The target was an alpha/beta hydrolase from Pseudomonadota.

Target sequence: MISFRAEDGFELRGHLYGDAATAKAGLLIAPAMGVEQRYYAAFARWMAEQGWLVLSFDYRGMGASRPDAMKRSLRGLEADIHTWAERDAAAALSHLDHLLGDRREIHWLGHSLGGQILGMLPNRSRVSRAVTVGCGSGYWRENSVGLRRYVWWLWYVVVPLALPAFGYFPGRKLRKVGDLPRGVMAQWRRWCLDREYMMGEGGDALRAQYASLSVPMLSLAFTDDEFMSRRNTESLHGFYAGAHPEMRRIAPKDIGERRIGHFGFFRDRFERSLSPQVSAWLA

Starting minibinder sequence: SFFKERKYKNKEDYREYAKEVFKHYFKLFPKATPINKFNLKDLVLLLKLALEKAFGIDDDEESDKFMLSIAKEVVGDNEDYDPEELVRN

This is the structural model for those sequences.
Amino acid sequence: MISFRAEDGFELRGHLYGDAATAKAGLLIAPAMGVEQRYYAAFARWMAEQGWLVLSFDYRGMGASRPDAMKRSLRGLEADIHTWAERDAAAALSHLDHLLGDRREIHWLGHSLGGQILGMLPNRSRVSRAVTVGCGSGYWRENSVGLRRYVWWLWYVVVPLALPAFGYFPGRKLRKVGDLPRGVMAQWRRWCLDREYMMGEGGDALRAQYASLSVPMLSLAFTDDEFMSRRNTESLHGFYAGAHPEMRRIAPKDIGERRIGHFGFFRDRFERSLSPQVSAWLA
Amino acid sequence: SFFKERKYKNKEDYREYAKEVFKHYFKLFPKATPINKFNLKDLVLLLKLALEKAFGIDDDEESDKFMLSIAKEVVGDNEDYDPEELVRN
């Protein structure tokens, strides 16, 4: 377990996999919404065995980055997704850069939300190559058909009741996503209700910022993703116009499996079929 | 939105609020489909957790009993719903 600080002094916690002295390059894993860094541990260890220095971390309020004073409730924690991107993920990237020194490359792997936020980072130019996994626009009308009725309930009923009642989103008790800062969940809701997703809120300036990112980018999407449709995936990656993303859409049968899903990629089950695609593409 | 934030004087005030929420729910979703039953259980859980926070209730059995009493009242003789199932996790 390691610690590093965001620019505003917030203490963040992460895990390093591999050896900084001998690693060929760095890899930062940016988590999905409500997913703690331990979920990525099997994948991170596998990439470290391939010679990468891998950093996973928890955004402020998540997992090991949750203040002890807020163990029972995130009420009062001021953060939104811009905070998570521009402060927390940016600090993680800078910390990994510091550990490697100036000459080695640093790559980005974003799971879901983690792929959405790369364009927001003030230090995004430090990223040499990027991979997104199960990443798409969260716009609810483009979500997979079976999910749309439930996400309508989440956005129009559950969240509007929960945020005023609790001062944060108590997802653990509600068995939905996880505990989230009020500002994160409120912003995420606004984006998911907007056909332009984050660009509806961010406007032309954010759109231009995303389009200007020229980092080589690979998208790994799965046909059985219970959240992200083909349209969700294409809509999000269209914002990264300058990156000209290579789009791979993988069915479970393509790799001899029955199921991958939104959350399956990082399991050790896929170390022979999917994880090598990342290491080969980054090499 | 019919889920407005407000302060509650006491548990009886909260009970009347919760009954209003259930009445609005049944008006909007009158059919007892599987998805409407699932969402209603969600709503029961939300109201239970809000009750616990508003009145500092640490005892899950106390809040379950309170919610069950409300569920029994709002369901009445409607055979489409089982009040105990709505409160049960």

All structures and outcomes here were computed rather than measured, and may not reflect real binding.

## Variant 1: N39→L and L43→F

Against the starting design, N39→L with L43→F was predicted to make a poorer binder. Both original residues lay in the binder's second helix, against target W153. The variant could not be placed reliably on the target, so no new contacts explained the decline, and neither substitution could be blamed alone. The starting design remained the current lead.

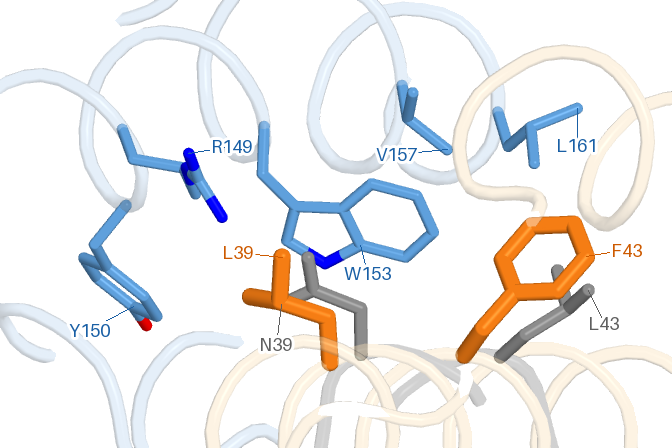
Binder substitutions N39→L and L43→F, with old side chains in gray, new ones in orange, and target residues including Y150, W153 and V157 in blue. Here and below, any dashes link polar atoms that lie close in one sampled model; the text follows the consensus of the predictions, so the two can differ.

## Variant 2: N39→M and L45→Y

Carrying N39→M and L45→Y, the modelled complex appeared less stable than the current lead. In the second helix, N39 had touched target W153, and L45 had met target L174. A bulky tyrosine may have fitted poorly there, but the binding arrangement was uncertain and the two effects could not be separated. Both were dropped.

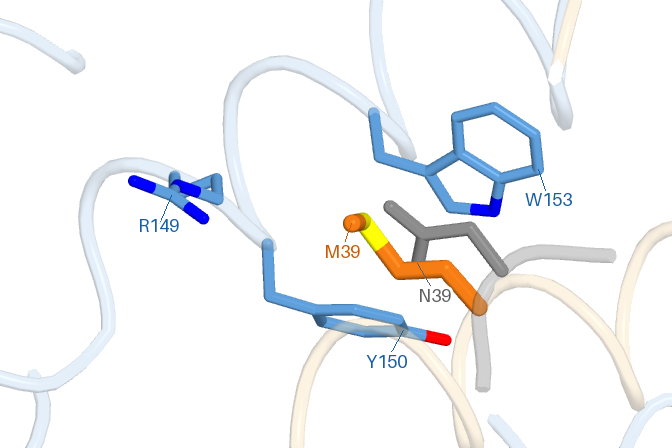
Binder substitution N39→M beside target R149, Y150 and W153.

## Variant 3: A50→E

With A50→E, the design ranked far below the current lead in predicted binding. This second-helix alanine had only grazed target F166. No dependable arrangement emerged for the variant, but a longer, charged side chain could plausibly lose water beside that nonpolar ring without finding a compensating partner. Alanine stayed.

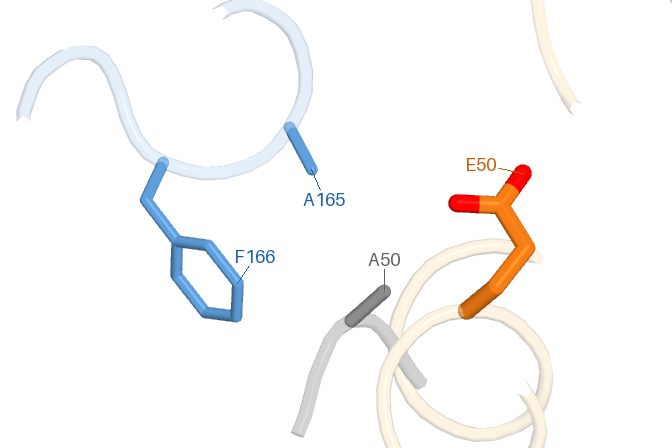
Binder substitution A50→E beside target A165 and F166.

## Variant 4: I35→E

Relative to the current lead, I35→E seemed to disfavor complex formation in the model. I35, in the second helix, had made marginal contact with target R149. Glutamate can pair with arginine, but this variant's placement was too uncertain to show a pairing or explain the decline. The substitution was set aside.

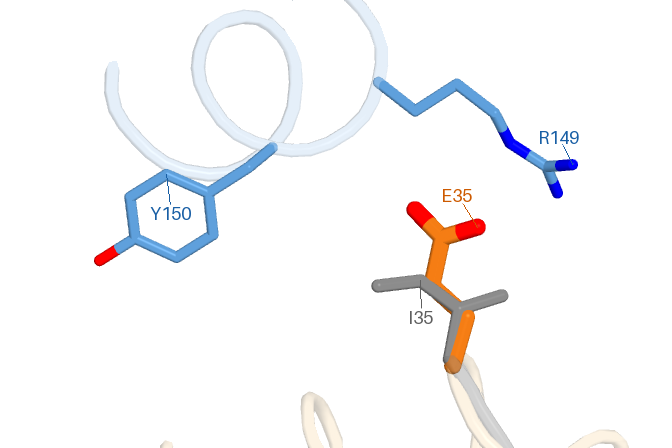
Binder substitution I35→E near target R149 and Y150, with the variant overlaid on the earlier design's pose.

## Variant 5: N39→F

Against the current lead, N39→F was predicted to make a far better binder. Where asparagine had touched target W153, phenylalanine lay against both Y150 and W153. Binder loop residue F29 also gained contact with W153.

A flat aromatic ring probably suited these aromatic neighbors better than a small polar amide did. Leucine and methionine had been tried here only alongside other substitutions, so whether a ring was essential remained open. This variant became the current lead.

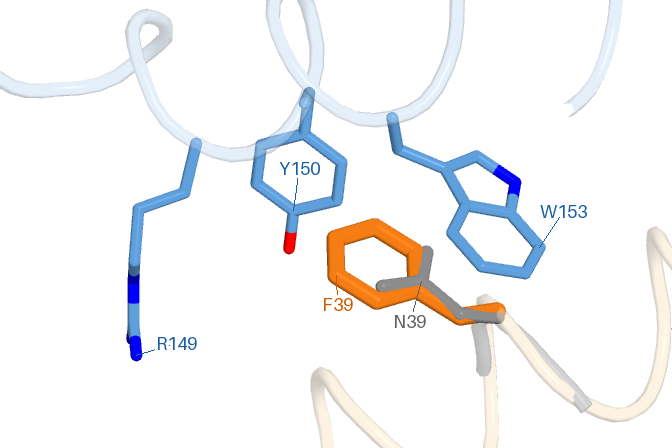
Binder substitution N39→F with target R149, Y150 and W153.

## Variant 6: F3→Y and K53→V

Carrying F3→Y and K53→V, the computed complex appeared more stable than the current lead. Binder loop position 3 shifted from target L161 to P160 and P164. In the second helix, K53 had touched target A165 and F166 while sitting near the similarly charged R75; valine kept only the F166 contact. Binder L46 also lost contact with target A162.

Relief of charge repulsion was a plausible explanation, although the rearranged loop contacts could also have contributed. Both substitutions were carried forward.

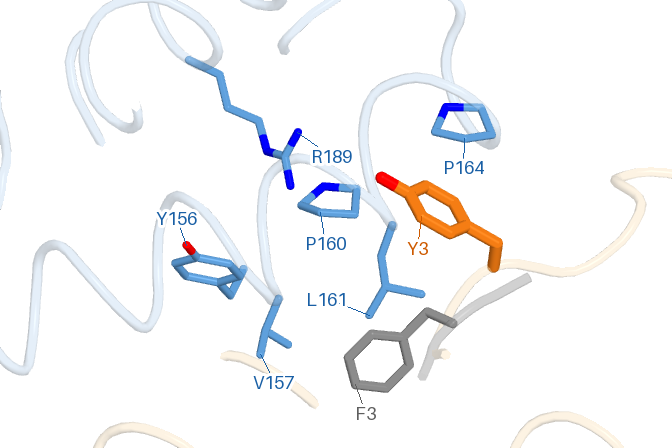
Binder substitution F3→Y with target residues including P160, L161 and P164.

## Variant 7: L49→I

With L49→I, the design was expected to rank below the current lead as a binder. Leucine had reached from the second helix to target F166, K173 and L174, whereas isoleucine missed L174. Isoleucine branches closer to the backbone, which may have altered the fit.

Elsewhere, binder Y3 gained a backbone hydrogen bond to target R182 and contact with A186, and binder E5 formed a salt bridge with target R75. These gains apparently did not compensate, and leucine was retained.

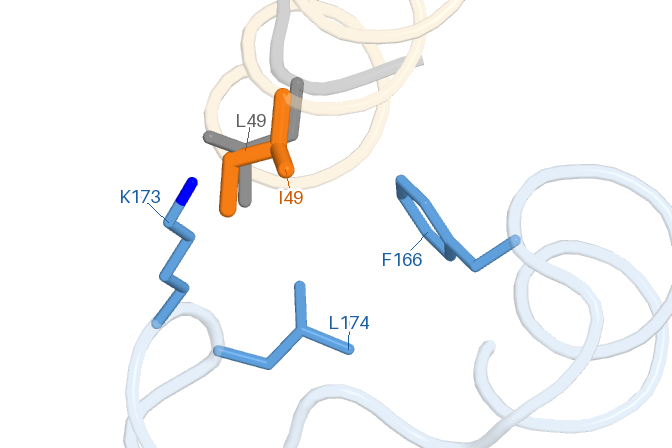
Binder substitution L49→I with target F166, K173 and L174.

## Variant 8: L46→I

Relative to the current lead, L46→I seemed to leave predicted complex formation unaffected. This second-helix leucine had nestled against target V158, L161 and L174. Isoleucine kept V158 and L161, but both it and binder L49 lost touch with L174. The remaining hydrophobic packing may have sufficed, which suggested that losing L174 was not the whole explanation for variant 7. The current lead kept L46.

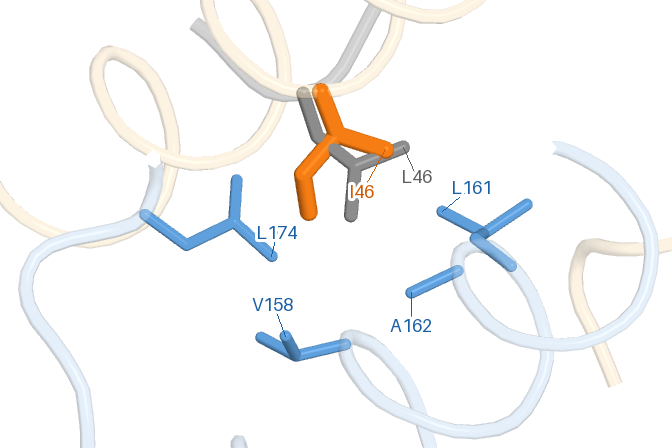
Binder substitution L46→I among target V158, L161, A162 and L174.

## Variant 9: I35→E

Against the current lead, I35→E was predicted to yield a better binder. By this stage I35 rested against target R149 and Y150. Glutamate preserved the Y150 contact and formed a salt bridge with R149. Binder V21, Y25 and F39 gained contacts with target L161, V157 and R149, respectively, while binder Y3 lost target P164 and binder F29 lost target W152.

The same substitution had fared worse in variant 4, before Y3, F39 and V53 were present. Perhaps the intervening changes had seated the helix so that the opposite charges could meet. A substitution's value can depend on the design that receives it. E35 joined the current lead.

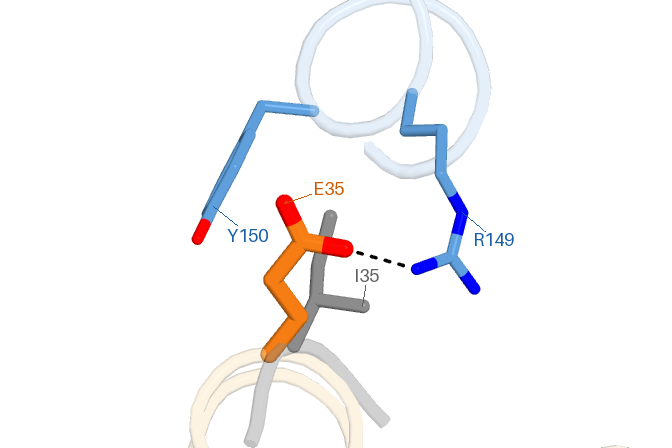
Binder substitution I35→E with target R149 and Y150.

## Variant 10: L49→I

Carrying L49→I, the modelled complex appeared about as stable as the current lead. Isoleucine again kept target F166 and K173 and lost L174, while binder Y25 and D42 lost their packing against target W153. The contacts did not explain why the substitution was tolerated this time. It had helped in neither background, and L49 stayed.

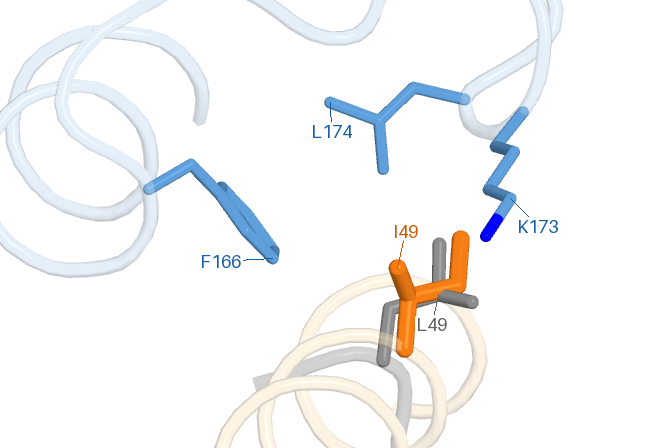
Binder substitution L49→I beside target F166, K173 and L174.

## Variant 11: F29→M

With F29→M, the design likely ranked alongside the current lead in computed binding. Methionine maintained this loop position's contact with target W153, suggesting that a flexible nonpolar chain could stand in for the ring. Binder Y3 traded target P160 and L161 for L163 and A186, and binder D42 lost its packing against W153. The substitution was not adopted.

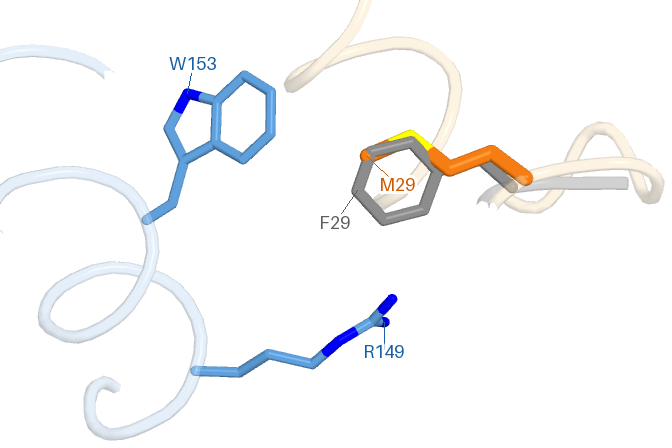
Binder substitution F29→M near target R149 and W153.

## Variant 12: V53→P

Relative to the current lead, V53→P seemed to make little difference to modelled complex formation. Proline touched target F166 as valine had, although binder A50 lost its contact with that ring. Proline often disrupts helices, but here its compact, uncharged side chain appeared acceptable. Valine was kept.

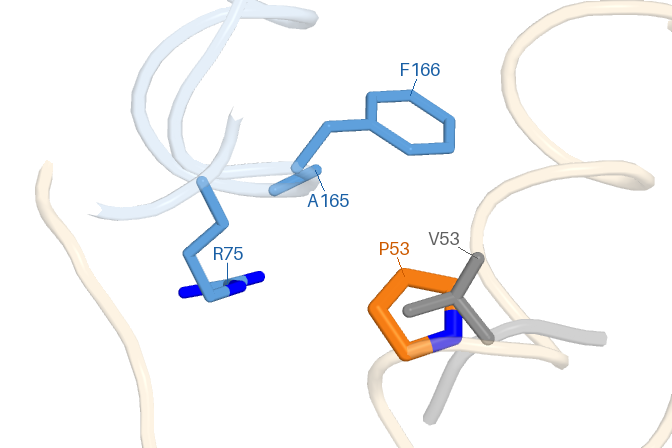
Binder substitution V53→P with target R75, A165 and F166.

## Variant 13: Y25→D and L43→M

Against the current lead, Y25→D with L43→M was predicted to give a poorer binder. Y25, in the first helix, had spanned target W153 and V157, whereas aspartate reached only W153. Methionine at binder position 43 kept leucine's contact with W153. Binder Y3 gained target V157, but binder L45 and L49 lost target L174, and binder A50 lost target F166.

Placing a short, charged side chain against a nonpolar surface may have been costly, though neither substitution was tested alone. Both were discarded.

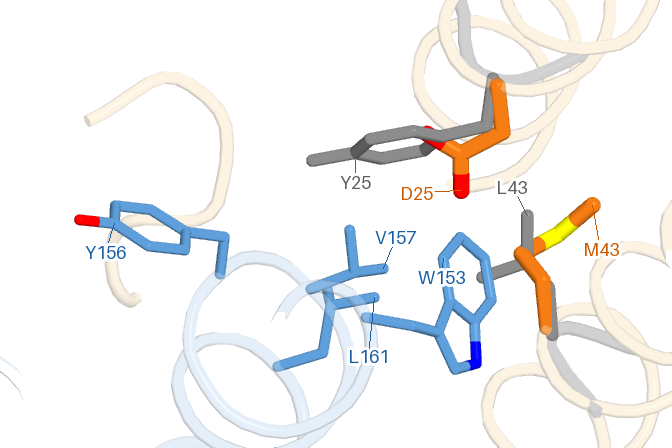
Binder substitutions Y25→D and L43→M with target W153, Y156, V157 and L161.

## Variant 14: K31→G

Carrying K31→G, the predicted complex appeared less stable than the current lead. Neither residue at this loop position touched the target consistently. Elsewhere, binder V21, Y25 and L46 lost contacts with target L161, V157 and V158, respectively, while binder F2, Y3 and L46 gained target V157, P164 and A162. The effect was presumably indirect, with glycine perhaps loosening the loop between the helices. K31 was retained.

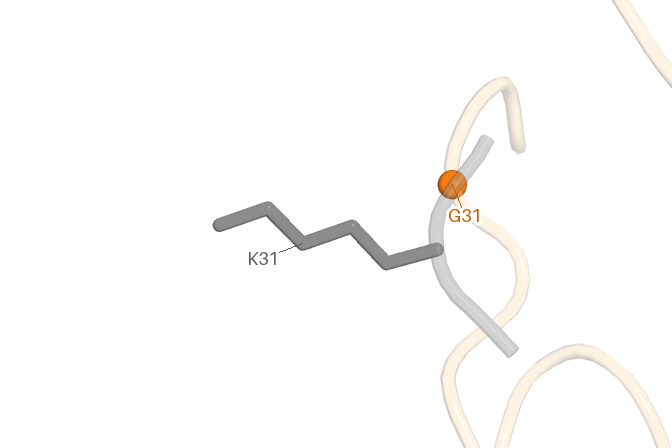
Binder substitution K31→G, with no target residue near enough to be drawn.

## The final design

The best design overall was variant 9, which carried F3→Y, I35→E, N39→F and K53→V. It was predicted to bind far better than the starting design, and its interface was modelled with confidence.

Final sequence: SFYKERKYKNKEDYREYAKEVFKHYFKLFPKATPENKFFLKDLVLLLKLALEVAFGIDDDEESDKFMLSIAKEVVGDNEDYDPEELVRN

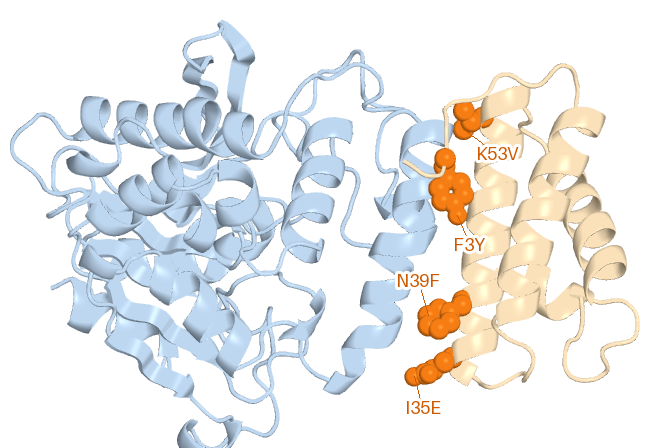
The whole final complex, with the target in pale blue, the binder in pale orange, and side chains that differ from the start as orange spheres.

## What the predictions favored

The predictions favored nonpolar coverage of the target's helical surface. Binder Y25, F29, F38, F39 and L43 gathered around target Y150 and W153. Phenylalanine at position 39 gave the largest predicted gain, while position 29 also accepted methionine. Binder L45, L46, L49, A50 and V53 covered the patch formed by target V158, L161, F166 and L174, with binder Y3 and V21 also meeting L161. Leucine served at least as well as isoleucine at positions 46 and 49, and compact, uncharged residues suited 50 and 53.

Charges appeared useful where they had partners: binder E5 with target R75, binder E35 with target R149, and binder D42 with target K176. D42 also hydrogen-bonded to target W153. Of these residues only E35 was tested, and it helped only after other substitutions were in place.

The predictions argued against glutamate at binder position 50 and glycine at loop position 31. Less certainly, because the evidence came from paired substitutions, they also discouraged aspartate at position 25 and a positive charge at position 53, near target R75.